User: A phenylalanine sits on a strand of my target, an Aliarcobacter lipopolysaccharide kinase InaA family protein, facing the helix of a 67-residue minibinder.

Target: MYTFFKKSKAQKSYEYALKINEFTPKPIGFIEFYKYGLLDESYFLSEKFDYNFTIREPLLDINFPNKNEILKSFAKFTFDLHQAGIFHFDYSPGNILIKEENNNFIFKIVDINRMKFFDLELDDRLKNFSKLWAKDDDLKIIIKEYAKFLKVDENELITRAINFSHKHKAKINLKKRLKGKKVVD

Starting binder: QETETYYYTSDELGPGTSAELTVTRTDDGVSITVTLDIDASDDDLDDEAKEEAMQKLFDKALKLIEQ

Predicted complex (target, then binder):
């Protein structure tokens, strides 16, 4: 006799956190609630990561302290993530935590239950930056540094990444206009 | 891998409510499965009482994780 169980969001987050190690806060465990044999609620628990800000703050404030250094370090972090075959499905600013320590920037990602693991092709890598909603100038800084690690021409990568970013913004802004919501860049 | 099971009855959780907490501990961490049994025919229980039982169980699970 066989019982089929789907893994919860919390169990996935726990297992993925164990798999991706230093890229995310250290996992502690998870809790699952079942009612009538069905999963009801689940909770993933990790060690508190005492971060100072997210990538959102440097991306929104042109005068953010050490902005260029942060964006370059972020490019390295993202390259290392991609080299490990890790594709974060929701790579948005609120999910990228930053701790400043001893003139270094430590990055960890959260909201990891929908991640995918495969050998990322160039388009996958560049599309992953689109959910940042970065302005073109900031995206250029990030991709210029990223391109150094791939040993690929930076101008082609920058052009492609900006195109993916614009397509994402246009898609979401069109949906907002159809719903009568405010459009932001 | 170590597994422990804890049982809570209506005396602790309120009328029509019981639960089983299964704790699994490994070298990597802790998982807890809470199997909650609320008598479905006892819909007279108000939402506040049901949420209080859920909160009690969540607090018990957190305590077991923190051990």

How do they meet?

Model: That residue is target Phe33. The binder's helix covers it and target Ile31, while the binder's third strand pairs with the target's backbone. All structures and binding effects here are computed predictions, not measurements. Residues are the binder's unless marked as the target's, and each step mutates the parent, the best design so far.

User: Does threonine in place of Ile32, with valine in place of Thr33, improve binding?

Model: No, a regression is predicted. Thr32 keeps the strand's hydrogen bonds but loses contact with target Ile31, perhaps being too small and polar. Val33 still touches target Tyr34.

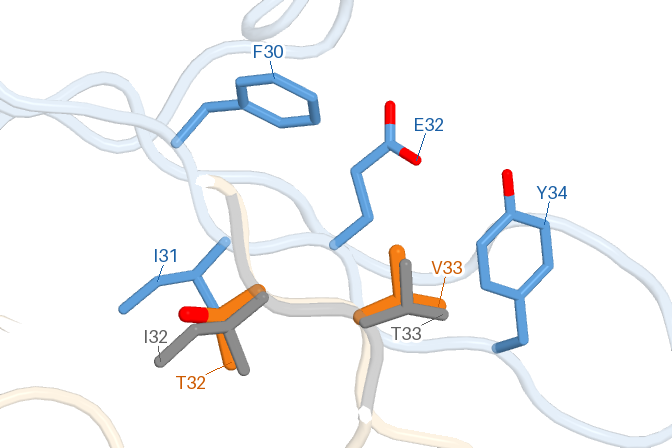
Thr32 and Val33 (orange, overlaid old side chains gray) beside target Ile31 and Tyr34 (blue). Each close-up shows one of several predicted models, with close polar atoms joined by dashes; the text counts only contacts that most of the models share.

User: What affinity change is expected from histidine in place of Ile32 and tyrosine in place of Ala61?

Model: A large decrease, with no reliable placement of the binder. Both original residues touch target Ile31, from strand and helix, where polar rings may fit poorly.

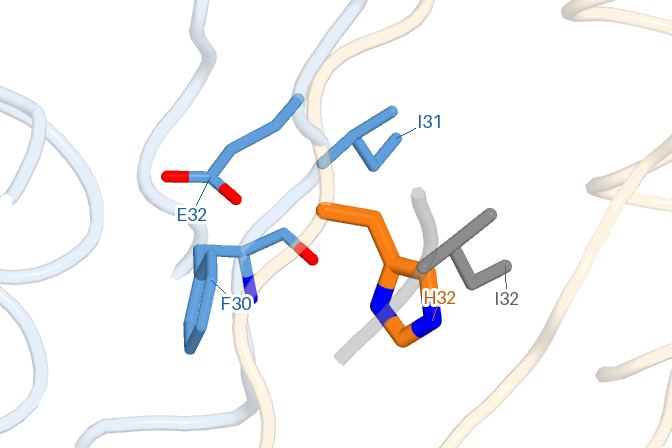
His32, overlaid on the parent's pose, near target Ile31.

User: Describe the effect of alanine in place of Thr26, aspartate of Ser31, histidine of Asp39 and leucine of Phe58.

Model: Predicted affinity falls sharply, and the docking becomes uncertain. In the parent, Ser31 meets target Phe30, and Phe58 spans target Ile31, Phe33 and Tyr43. No single mutation can be blamed.

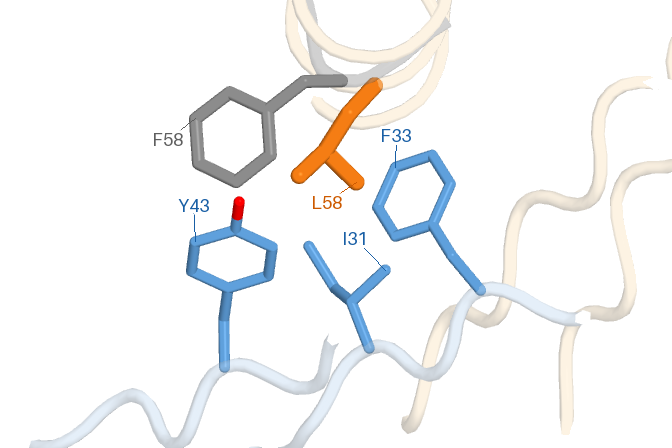
Leu58, overlaid on the parent's pose, near target Ile31, Phe33 and Tyr43.

User: Is it true that valine in place of Thr17 and tyrosine in place of Phe58 leave binding unaffected?

Model: Yes, essentially, in the prediction, so the parent stays. Tyrosine preserves the aromatic ring and its contacts, while position 17 stays off the interface.

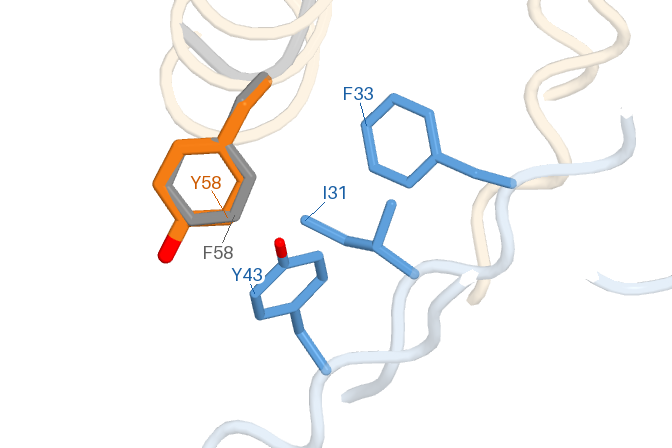
Tyr58 with target Ile31, Phe33 and Tyr43.

User: Before I order leucine in place of Val30, isoleucine of Leu36, phenylalanine of Ala61 and lysine of Ile65, do they hurt?

Model: Yes, predicted binding suffers badly, leaving no dependable pose. Val30 and Leu36 form the ends of the strand pairing. Bulk at 61 or charge at 65 could also disturb packing over target Ile31.

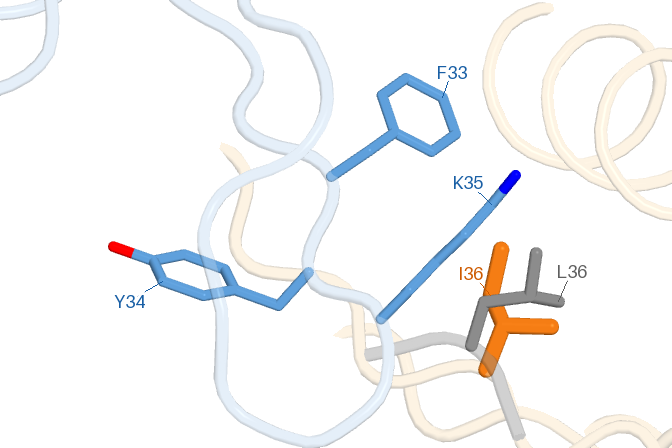
Ile36, overlaid on the parent's pose, near target Tyr34 and Lys35.

User: Is binding improved by phenylalanine in place of Asp28, leucine of Ile32, phenylalanine of Leu36 and glutamine of Met54?

Model: No, a large regression is predicted. The original residues touch target Leu18, Ile31, Lys35 and Phe33 respectively, but the new complex is too uncertain to show which matters.

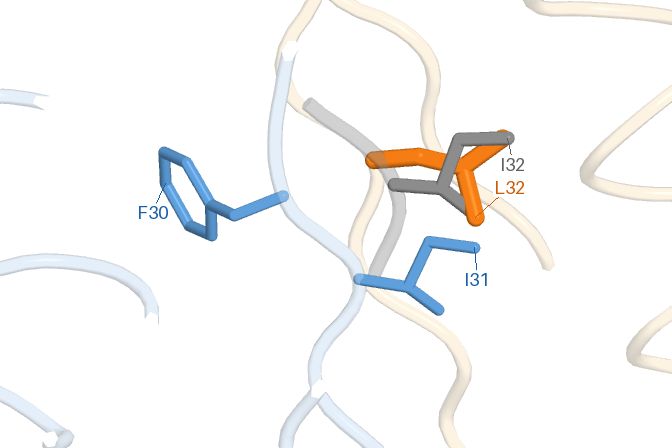
Leu32 with target Phe30 and Ile31.

User: What change is expected from glutamate in place of Asp28, histidine of Leu36, threonine of Met54 and methionine of Phe58?

Model: None to speak of, so the parent stays. Position 28 loses its hydrogen bond to target Tyr14, 54 leaves target Phe33, and 58 leaves target Ile31. A new salt bridge from Asp39 to target Lys35 may compensate.

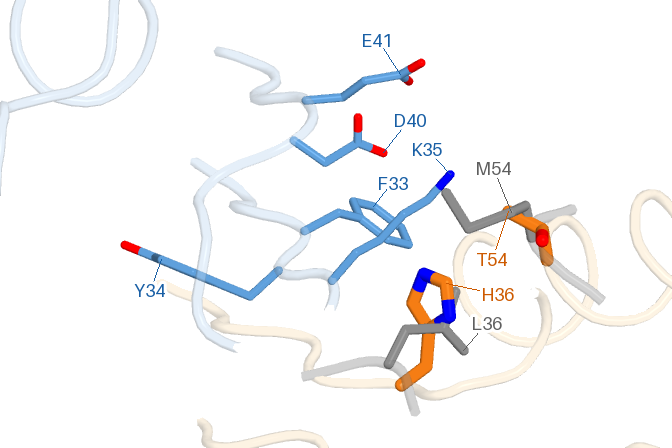
His36 and Thr54 with target Phe33, Tyr34 and Lys35.

User: Describe the effect of aspartate in place of Lys50 and methionine in place of Ile65.

Model: Predicted affinity rises, making this the parent. The longer, flexible Met65 keeps target Ile31 and Leu45 and adds target Ile28, Gly29 and Phe30. Asp50 grazes target Lys35, whose charge it complements, so either mutation may contribute.

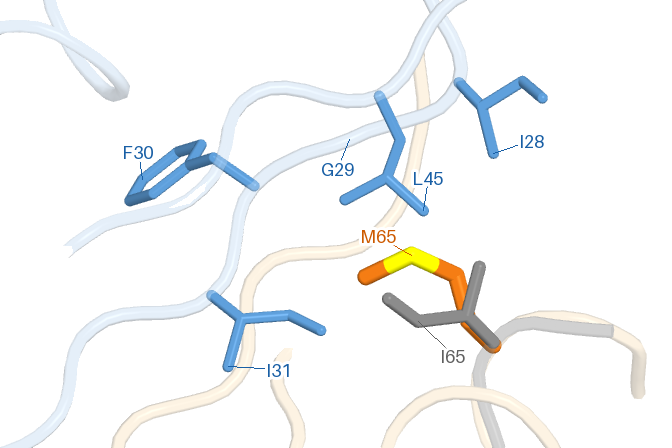
Met65 with target Ile28, Phe30, Ile31 and Leu45.

User: Would glutamate in place of Gly29 and serine in place of Thr33 leave binding unaffected?

Model: No, predicted binding drops steeply, with no trustworthy pose. Gly29 hydrogen-bonds through its backbone to target Tyr14, possibly leaving no room for a side chain. Serine also removes a methyl group near target Tyr34.

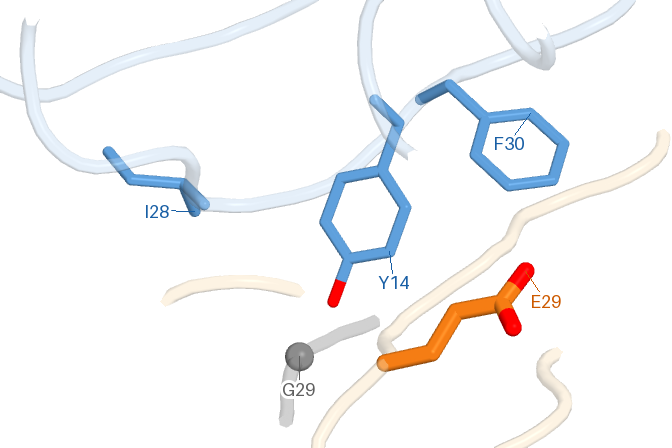
Glu29 with target Tyr14, Ile28 and Phe30.

User: Before I order valine in place of Ile32 and isoleucine in place of Ala61, do they hurt?

Model: Yes, modelled binding suffers. Val32 keeps its contacts and Ile61 gains target Phe33, but Phe58 loses target Ile31, suggesting crowding along the helix.

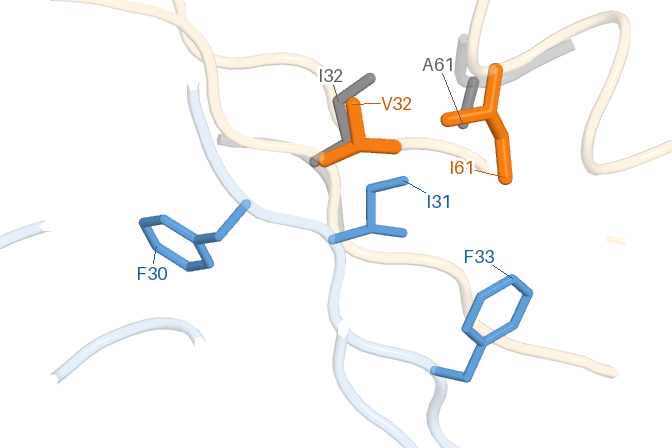
Val32 and Ile61 with target Ile31 and Phe33.

User: Does phenylalanine in place of Met54, with lysine in place of Leu57, improve binding?

Model: No, a severe regression is predicted, without a convincing pose. The parent's Met54 lies against target Phe33, Lys35 and Glu41. A rigid ring may not fit there, and Lys57 would bring charge near target Phe33.

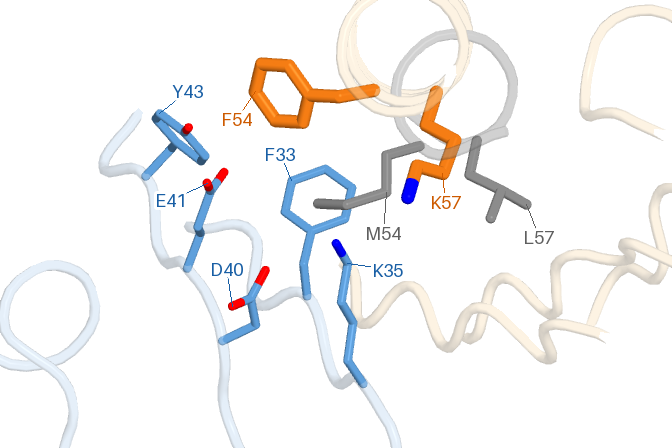
Phe54 and Lys57 with target Phe33, Lys35 and Glu41.

User: What change is expected from aspartate in place of Phe58 and glutamate in place of Leu62?

Model: A large decrease, with the binder's position unresolved. Phe58 covers hydrophobic surface and Leu62 brushes target Ile31 and Leu45, so burying carboxylates there is probably costly.

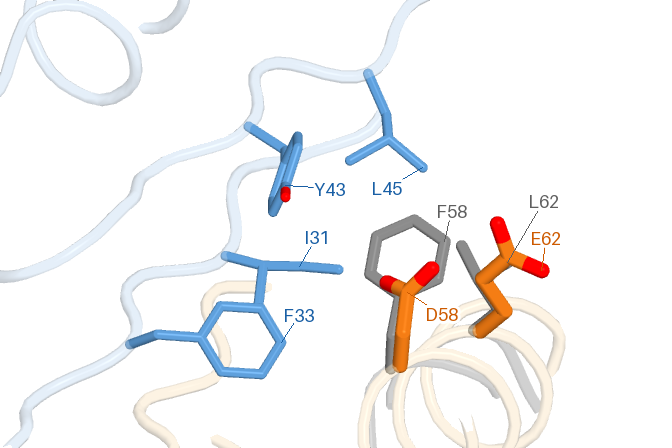
Asp58 and Glu62 with target Ile31, Phe33, Tyr43 and Leu45.

User: Describe the effect of lysine in place of Glu48 and isoleucine in place of Phe58.

Model: Predicted affinity falls. Position 48 makes no lasting contact, while Ile58 keeps target Phe33 and Tyr43 but loses target Ile31. Methionine loses it too in a neutral step, so that explanation is incomplete.

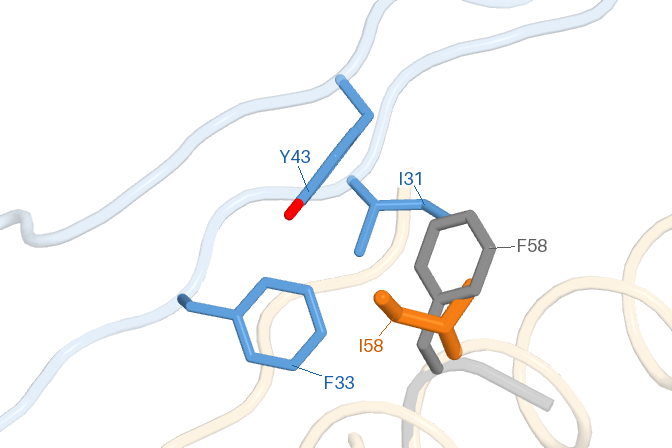
Ile58 with target Ile31, Phe33 and Tyr43.

User: Is it true that leucine in place of Ile32 and isoleucine in place of Leu57 leave binding unaffected?

Model: No, predicted binding drops greatly. Both positions keep their contacts, yet Phe58 and Ala61 lose target Ile31, and Met54 loses target Lys35. Altered branching may shift the helix.

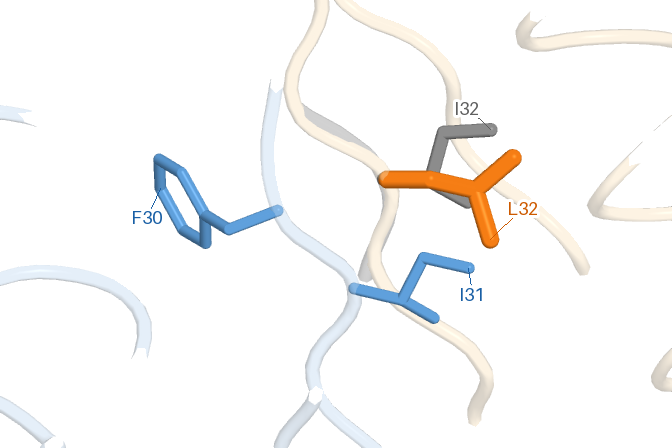
Leu32 beside target Phe30 and Ile31.

User: Before I order aspartate in place of Tyr7 and valine in place of Ile32, do they hurt?

Model: No, they are predicted to help, and both carry forward. Val32 keeps the same contacts, position 7 on the first strand has no stable ones, and Leu62 settles against target Leu45. The contacts leave the cause unclear.

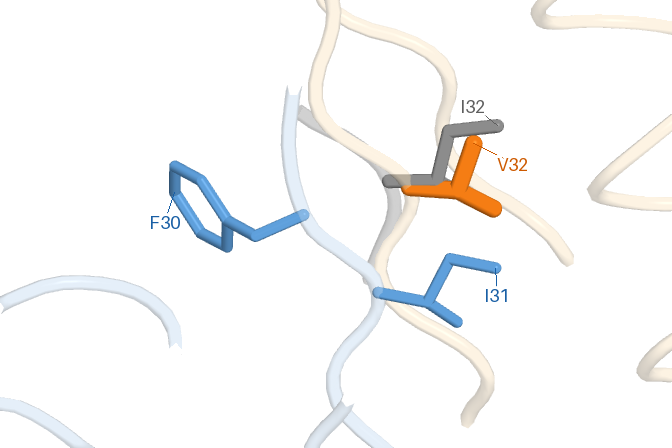
Val32 with target Phe30 and Ile31.

User: Is binding improved by aspartate in place of Thr9, alanine of Ser31, isoleucine of Val32 and leucine of Glu66?

Model: Yes, an improvement is predicted, giving a new parent. Leu66 reaches target Ile28, which glutamate does not, plausibly extending the hydrophobic contact. Positions 31 and 32 keep their partners, 9 stays off the interface, and Asp28 loses its hydrogen bond to target Tyr14. This step isolates no single mutation.

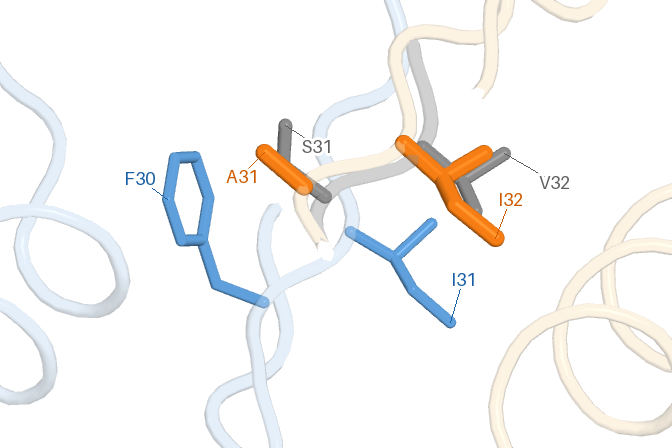
Ile32 and Ala31 with target Phe30 and Ile31.

User: What change is expected from glycine in place of Asp28 and isoleucine in place of Ala61?

Model: A large decrease. Gly28 trades loop contact with target Leu18 for a backbone hydrogen bond to target Tyr14. Ile61 gains target Phe33 as Leu57 loses it, and Phe58 again loses target Ile31, consistent with crowding.

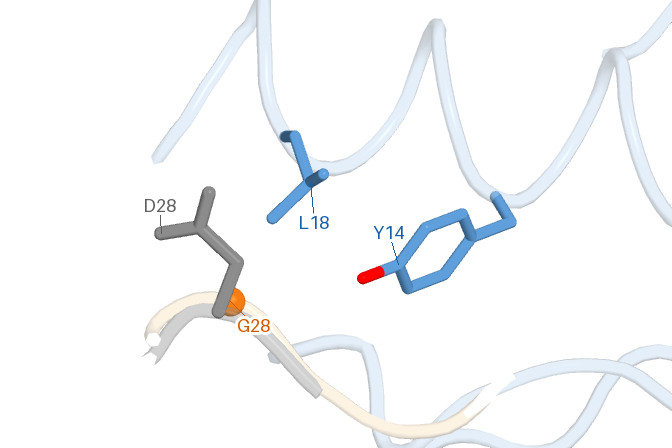
Gly28 with target Tyr14 and Leu18.

User: Which design comes out best?

Model: The current parent, predicted to bind far better than the start. It carries Asp7, Asp9, Ala31, Asp50, Met65 and Leu66, with Ile32 restored.

Final binder: QETETYDYDSDELGPGTSAELTVTRTDDGVAITVTLDIDASDDDLDDEADEEAMQKLFDKALKLMLQ

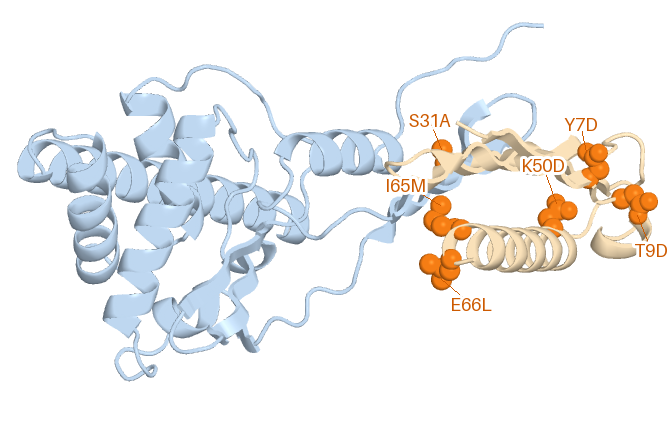
The final complex, target pale blue and binder pale orange, with changed side chains as orange spheres.

User: What does this target want from a binder?

Model: The predictions favor a strand pairing through the backbones of Val30, Ile32, Val34 and Leu36, with glycine at 29 and beta-branched, hydrophobic isoleucine or valine at 32. On the helix, they favor Met54 and Leu57 over target Phe33, phenylalanine or tyrosine at 58, small Ala61 over target Ile31, and hydrophobic Met65 and Leu66 reaching target Ile28. They disfavor bulk at 61, leucine or polar residues at 32, and charges facing the hydrophobic patch, though each preference is inferred from mutations made in combination.